Fitting an antibody to a DUF3791 domain

How can one binder satisfy a surface where greasy side chains lie among charges and polar groups? That is the problem posed by this site on a DUF3791 domain-containing protein from Clostridia. The antibody Fv facing it must cover the hydrophobic parts while giving partners to polar groups that lose their water.

Target: MTANPVLLQKKYARIVERFSERQKLSLNDALDCFYHSVTYRLISERVSNLHCMSDEYLMEELISEYDGKI

Starting Fv: VH: EVQLVESGGSVVQPGRALRLSCAASGIDLDNYMMYWVRQAPGKGLEWLGYIYAKIDLKYYADSVKGRFTISRDNSKNTLYLQMNSLRIEDTAVYYCAKLAEDEDSKSGAMDVWGQGTTVTVSS VL: QSVLTQPRSVSGSPGQSVTISCTGTSSDVRRFPFISWYQQHPGKAPKFMIYDVSKRASGVPDRFSGSKSGNTASLIISGLQAEDEADYYCSSSGPLLRQVFGGGTQLTVL

Computed backbone of the complex, before any changes:
Amino acid sequence: MTANPVLLQKKYARIVERFSERQKLSLNDALDCFYHSVTYRLISERVSNLHCMSDEYLMEELISEYDGKI
Amino acid sequence: EVQLVESGGSVVQPGRALRLSCAASGIDLDNYMMYWVRQAPGKGLEWLGYIYAKIDLKYYADSVKGRFTISRDNSKNTLYLQMNSLRIEDTAVYYCAKLAEDEDSKSGAMDVWGQGTTVTVSS
Amino acid sequence: QSVLTQPRSVSGSPGQSVTISCTGTSSDVRRFPFISWYQQHPGKAPKFMIYDVSKRASGVPDRFSGSKSGNTASLIISGLQAEDEADYYCSSSGPLLRQVFGGGTQLTVL
């Protein structure tokens, strides 16, 4: 199923906002982290229908990736 | 029909290297996330890592990170596992597997497996 | 690394039902939308049986079913047959689609 590009952009904004709040990062830092992440790359390629997963699920994926670098 | 066939398993001494192959038919390997999984004698399945060639992405299990490398050859539609600095605990049957792709489901399953190739590391 | 715990063995007689459990740590199972099950006969490669917790792969009999409750997924095999004697593995996706297998359960049909 093909995702609507506008809805997907809005979804990314919600994920970044939640990540920023949860990790206590500036929106700019959270944005930079997300768009350079493997999480984003897998969502954008629609691997395993990740683009259909909840904002919370994907935010938790991003947190897991971020913490694993620490 | 999608088929995966592993080869290259043999008996080798500790510290040596070995390259396993996984020949694919019925799919283009570059379009699928491909996994390596092993099974030591009498033991369970252990995920080793994956490659997603479309975006040049590779991940490895901690147990093999730094010693094993996954690669592929587009012209031969073949996946490789290069195993360096082999240890006795690397003795296992090695499988390649394909991540299922299904437009209507959230797949995390490995739907096609090869028959396996046996690696024995002994002194 | 996440751990999926399965019983080492279960047994049943022909025609009975058995349940094979697969338990993750705390809330990890809620993050496992990709719970899958594999059957392995001796000397053979694993066979894909169940995906997305409860969906059967093509050709798998409906006496195989799956469910999840809390942090435990279950494979239920009803109407046991001799050919069901095998090892069964659960699997879940971790972060970035890294995979975790349970330790496996040996099913004996007596």

Every structure and effect on binding here is a computational call, based on a modelled interface rather than a measurement. Binder residues carry HC (heavy chain) or LC (light chain), numbered sequentially along each chain; unprefixed residues are the target's. Each candidate is compared with the parent sequence, the best design so far.

Problem. LC R31 grazes Y57 and S64, and LC F34 grazes S48 and Y57. The budget covers only predicted improvements. Does swapping LC R to G at position 31 and F to D at position 34 qualify?

Solution. It doesn't; predicted binding is flat. Neither new residue keeps a steady contact, but LC V29 and LC R30 reach E60 and Y57, perhaps compensating.

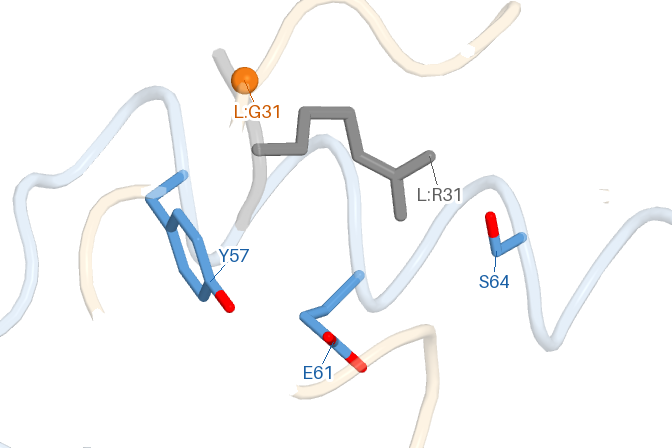
LC R to G at position 31 near Y57, E61 and S64, with the old side chain gray, the new orange and target residues blue. Dashes in these pictures mark polar contacts in a single prediction; the text follows the consensus of the predictions, so the two can differ.

Problem. HC I55 lies against R41 and E45, with a backbone hydrogen bond to R41, while HC L57 covers V38 and L42. With HC I to R at position 55 and L to E at position 57, is binding tightened or loosened?

Solution. Greatly loosened, by the look of the model, which cannot place the binder reliably. Arginine near R41 and glutamate against hydrophobic residues are both plausible culprits.

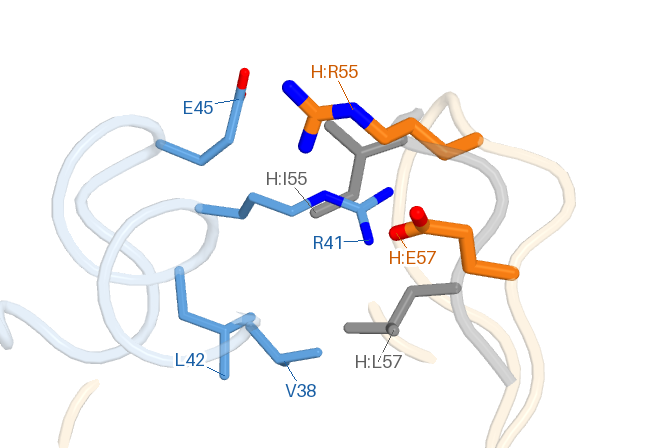
HC I to R at position 55 and L to E at position 57, overlaid on the parent's pose near V38, R41, L42 and E45.

Problem. HC S107 makes a backbone hydrogen bond to S48, and LC L97 rests on V47 and S48. Does binding get worse or better with HC S to T at position 107 and LC L to S at position 97?

Solution. Worse, the prediction says. Both new residues only brush the target. Serine probably covers V47 poorly, though the swaps are not separated.

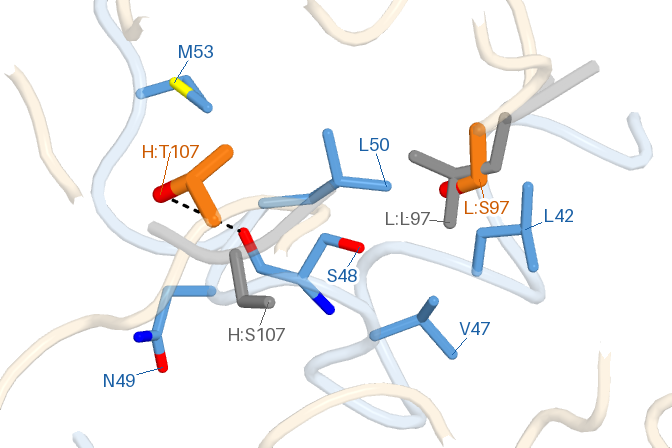
HC S to T at position 107 and LC L to S at position 97, near V47, S48 and L50.

Problem. LC P95 touches S64. LC L96 nestles among V38, T39, L42 and E65, with a backbone hydrogen bond to E61. Does LC P to V at position 95 with L to S at position 96 qualify as an improvement?

Solution. It doesn't; predicted binding falls sharply, and the docking becomes uncertain. Losing proline's rigidity, leucine's bulk or both may be responsible.

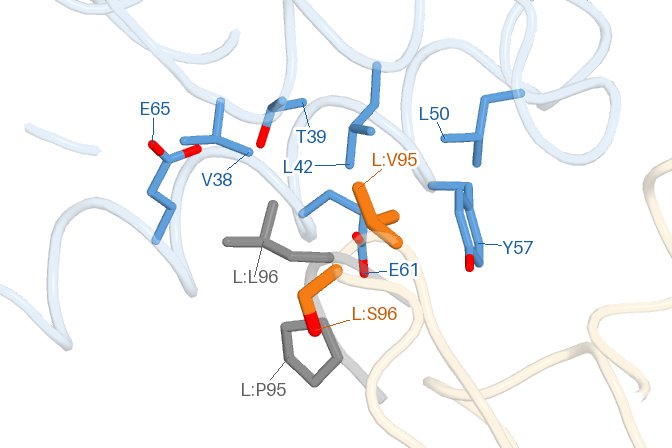
LC P to V at position 95 and L to S at position 96, overlaid on the parent's pose near V38, L42 and E65.

Problem. HC K54 forms a salt bridge with E45, and LC L97 leans on V47 and S48. Do HC K to A at position 54 and LC L to A at position 97 tighten or loosen binding?

Solution. They are predicted to loosen it greatly, leaving no trustworthy arrangement. Alanine supplies neither the charge nor the bulk, and either loss could matter.

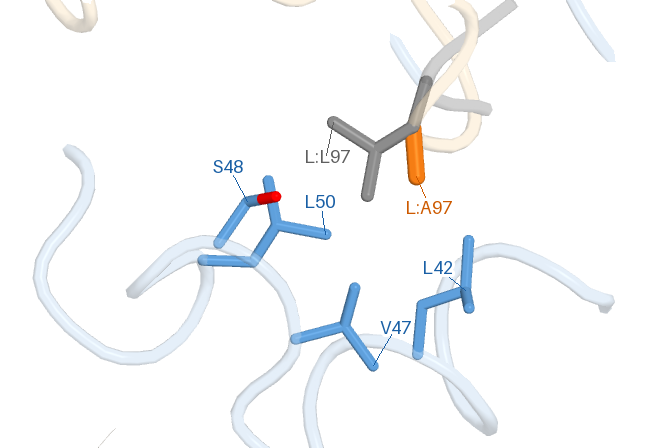
LC L to A at position 97, near L42, V47, S48 and L50.

Problem. HC E103 makes a backbone hydrogen bond to N49, while LC F34 skims S48 and Y57. Is binding worse or better with HC E to D at position 103 and LC F to L at position 34?

Solution. Most likely neither, as modelled. LC L34 settles against M53 and Y57, but HC D103 hardly reaches N49, so gain and loss may cancel.

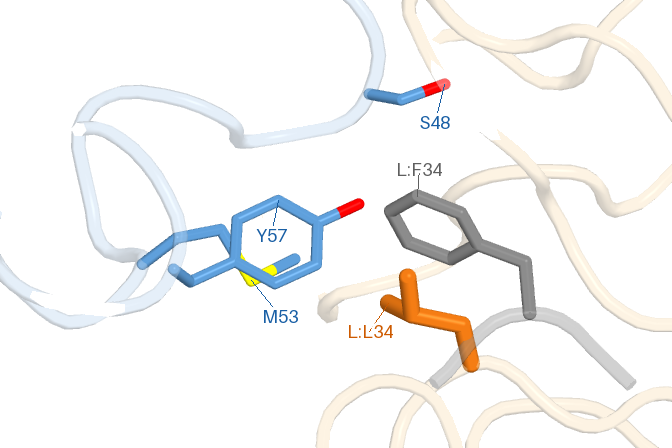
LC F to L at position 34, near S48, M53 and Y57.

Problem. LC L96 sits among V38, T39, L42 and E65 and bonds to E61 through its backbone. Does LC L to H at position 96 earn a place in the budget?

Solution. It does; predicted binding goes up, and this becomes the parent sequence. Histidine still covers V38 and L42, reaches I70, and hydrogen bonds to T39 and E65. A ring with polar nitrogens seems to suit this partly greasy, partly polar spot.

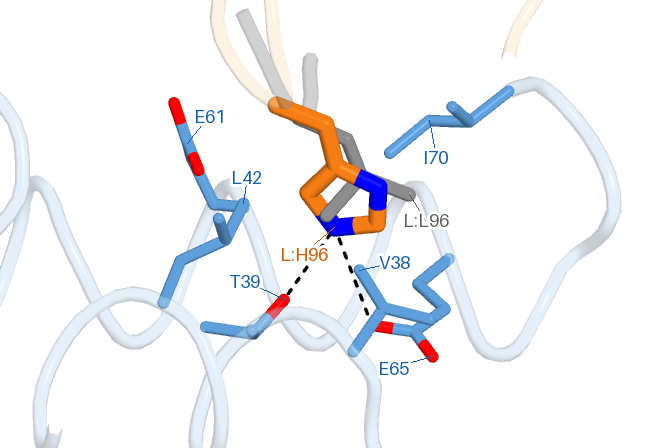
LC L to H at position 96, near V38, T39, L42 and E65.

Problem. HC S107 now hydrogen bonds to the backbone of S48, and LC F34 contacts M53. With HC S to T at position 107 and LC F to L at position 34, is binding tightened or loosened?

Solution. Tightened, by the look of the model, and both swaps carry forward. HC T107 bonds to S48 through backbone and side chain, while LC L34 keeps M53. Threonine's branching may steady the loop, but neither swap is tested alone, and both appeared earlier, with other partners, without a gain.

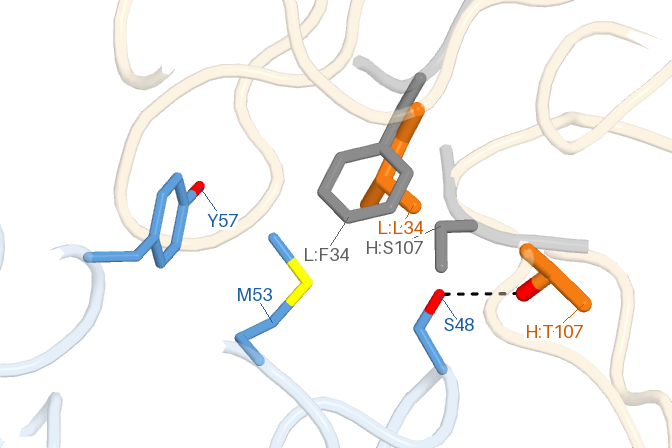
HC S to T at position 107 and LC F to L at position 34, near S48, M53 and Y57.

Problem. HC I55 lies against R41 and E45, with a backbone bond to R41. Does binding get worse or better with HC I to D at position 55?

Solution. Neither, the prediction suggests. Aspartate gains a salt bridge to R41, but HC K54 loses its bridge to E45, apparently an even trade.

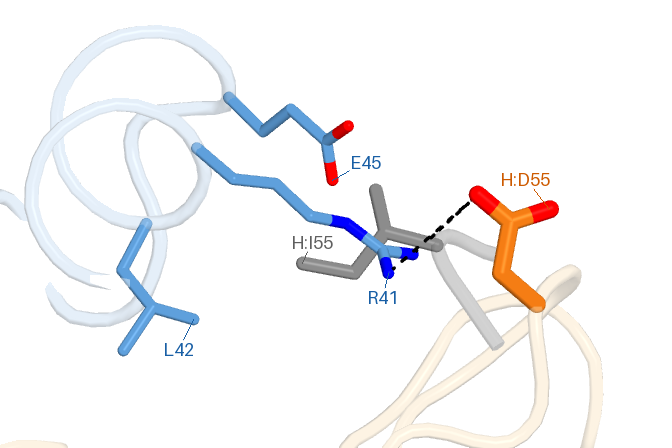
HC I to D at position 55, near R41, L42 and E45.

Problem. HC K106 rests on C52 and M53, and LC P33 on M53 and Y57. Does HC K to P at position 106 with LC P to E at position 33 qualify as an improvement?

Solution. It qualifies; predicted binding rises, and both swaps join the parent sequence. Each keeps its predecessor's partners, and HC L99 reaches S48. Proline may stiffen the loop, but the contacts do not clearly explain the gain.

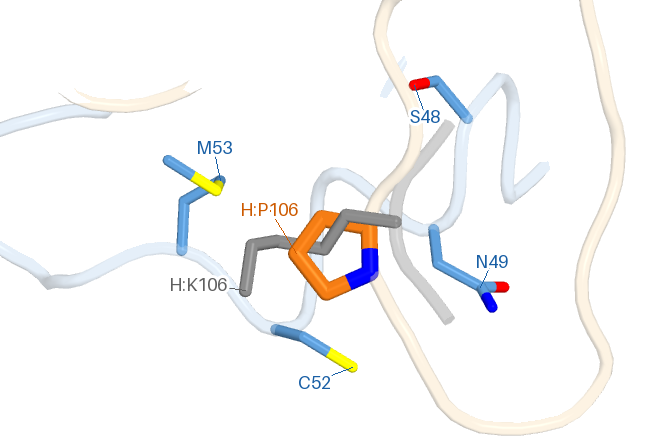
HC K to P at position 106, near N49, C52 and M53.

Problem. HC P106 touches C52 and M53, and HC T107 hydrogen bonds to S48. Do HC P to Y at position 106 and T to Y at position 107 tighten or loosen binding?

Solution. They loosen it, as modelled. HC Y107 reaches M53 but drops the S48 bonds, HC Y106 only grazes the target, and HC S105 releases N49. The rings are probably too bulky together.

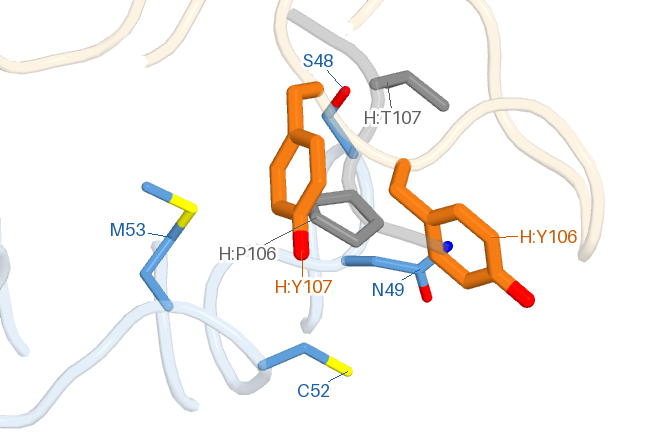
HC P to Y at position 106 and T to Y at position 107, near S48, N49, C52 and M53.

Problem. The backbone of HC G108 bonds to S48, while LC R98 brushes K69 and I70. Is binding worse or better with HC G to S at position 108 and LC R to N at position 98?

Solution. Much worse, the model predicts. HC S108 loses the bond, LC N98 finds no lasting partner, and HC P106 leaves C52. The loop may need glycine's backbone freedom, though the other swap could contribute.

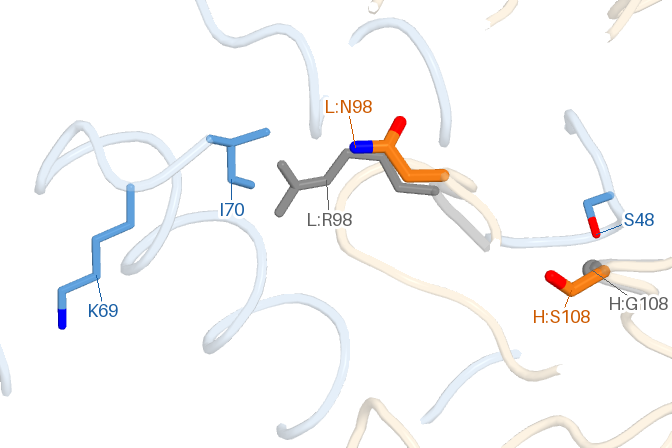
HC G to S at position 108 and LC R to N at position 98, near S48, K69 and I70.

Problem. HC M33 skims L42 and V47, and HC T107 bonds to S48. Does HC M to E at position 33 with T to E at position 107 merit the budget?

Solution. It doesn't; predicted binding drops steeply, with no dependable placement. Burying charge is costly, and extra acids may also be repelled by this glutamate-rich site.

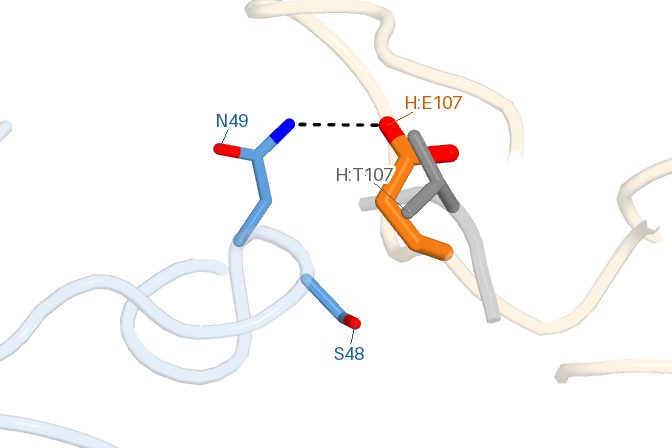
HC T to E at position 107, near S48 and N49.

Problem. HC E103 now hardly reaches N49, and LC L97 covers V47, S48 and L50. With HC E to Y at position 103 and LC L to F at position 97, is binding tightened or loosened?

Solution. Tightened, in the prediction, and both swaps are kept. HC Y103 makes a backbone bond to N49, and LC F97 extends to L42. HC A100 and HC E101 gain bonds to S48, although HC D102 and HC T107 give up backbone bonds. Fuller hydrophobic coverage is a plausible cause, but the credit cannot be divided.

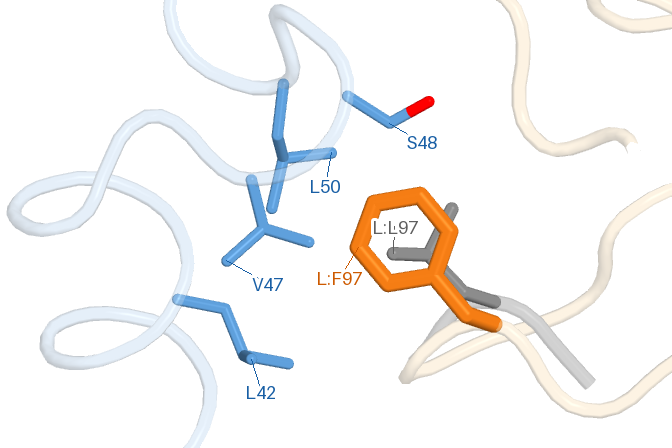
LC L to F at position 97, near L42, V47, S48 and L50.

Problem. LC R31 lies against Y57. Does binding get worse or better with LC R to L at position 31?

Solution. Most likely neither, as computed. Leucine makes no lasting contact, but LC R30 takes up Y57, which may explain the tolerance here.

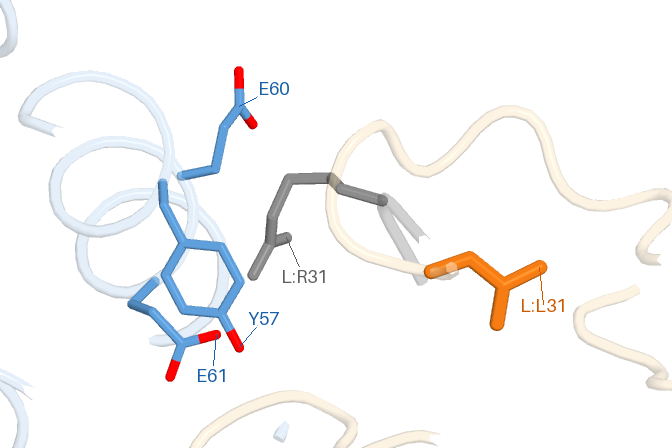
LC R to L at position 31, near Y57, E60 and E61.

Problem. HC L57 touches V38, and LC F97 covers L42, V47, S48 and L50. Does HC L to P at position 57 with LC F to Y at position 97 qualify as an improvement?

Solution. It doesn't; predicted binding plunges, and no reliable complex emerges. Proline may distort the backbone, or tyrosine may bury an unpartnered hydroxyl.

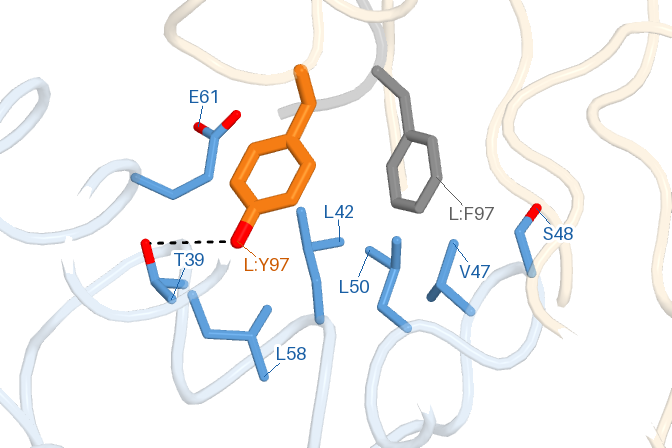
LC F to Y at position 97, near L42, V47, L50 and L58.

Problem. LC F97 lies against L42, V47, S48 and L50. With LC F to A at position 97, is binding tightened or loosened?

Solution. Greatly loosened, by the look of the model. Alanine holds no steady contact, and HC Y52 leaves L42. This lone swap suggests that hydrophobic bulk here is essential, consistent with the earlier serine and alanine candidates.

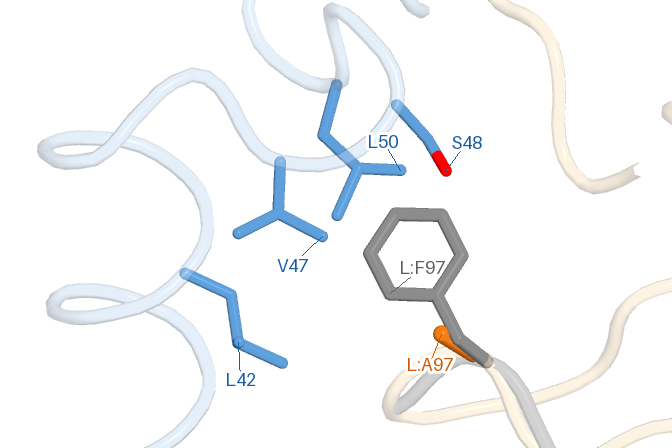
LC F to A at position 97, near L42, V47, S48 and L50.

The best design carries HC Y103, HC P106, HC T107, LC E33, LC L34, LC H96 and LC F97. Its modelled interface is confident, and its predicted binding is far better than the starting design's.

Final Fv: VH: EVQLVESGGSVVQPGRALRLSCAASGIDLDNYMMYWVRQAPGKGLEWLGYIYAKIDLKYYADSVKGRFTISRDNSKNTLYLQMNSLRIEDTAVYYCAKLAEDYDSPTGAMDVWGQGTTVTVSS VL: QSVLTQPRSVSGSPGQSVTISCTGTSSDVRRFELISWYQQHPGKAPKFMIYDVSKRASGVPDRFSGSKSGNTASLIISGLQAEDEADYYCSSSGPHFRQVFGGGTQLTVL

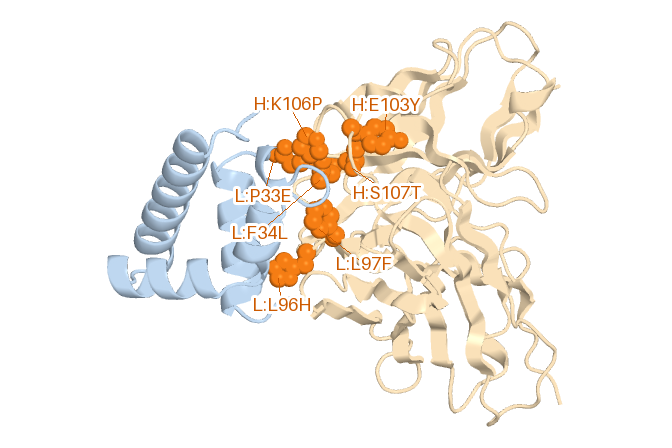
The final complex, with the target pale blue, the binder pale orange and changed side chains as orange spheres.

What does this target want? The predictions favor a large nonpolar side chain at LC 97 against L42, V47 and L50, beside histidine at LC 96 to cover V38 and bond to T39 and E65. They favor an HC loop that hydrogen bonds to S48 and N49, with compact proline, threonine and glycine at positions 106 to 108. HC K54 pairs with E45, HC L57 covers V38, and LC E33 and LC L34 meet M53, while LC 31 and HC 55 tolerate some change. The clearest thing to avoid is shrinking LC 97. Paired swaps also caution against shrinking LC 96, enlarging HC 106 to 108, and placing acids beside the hydrophobic patch.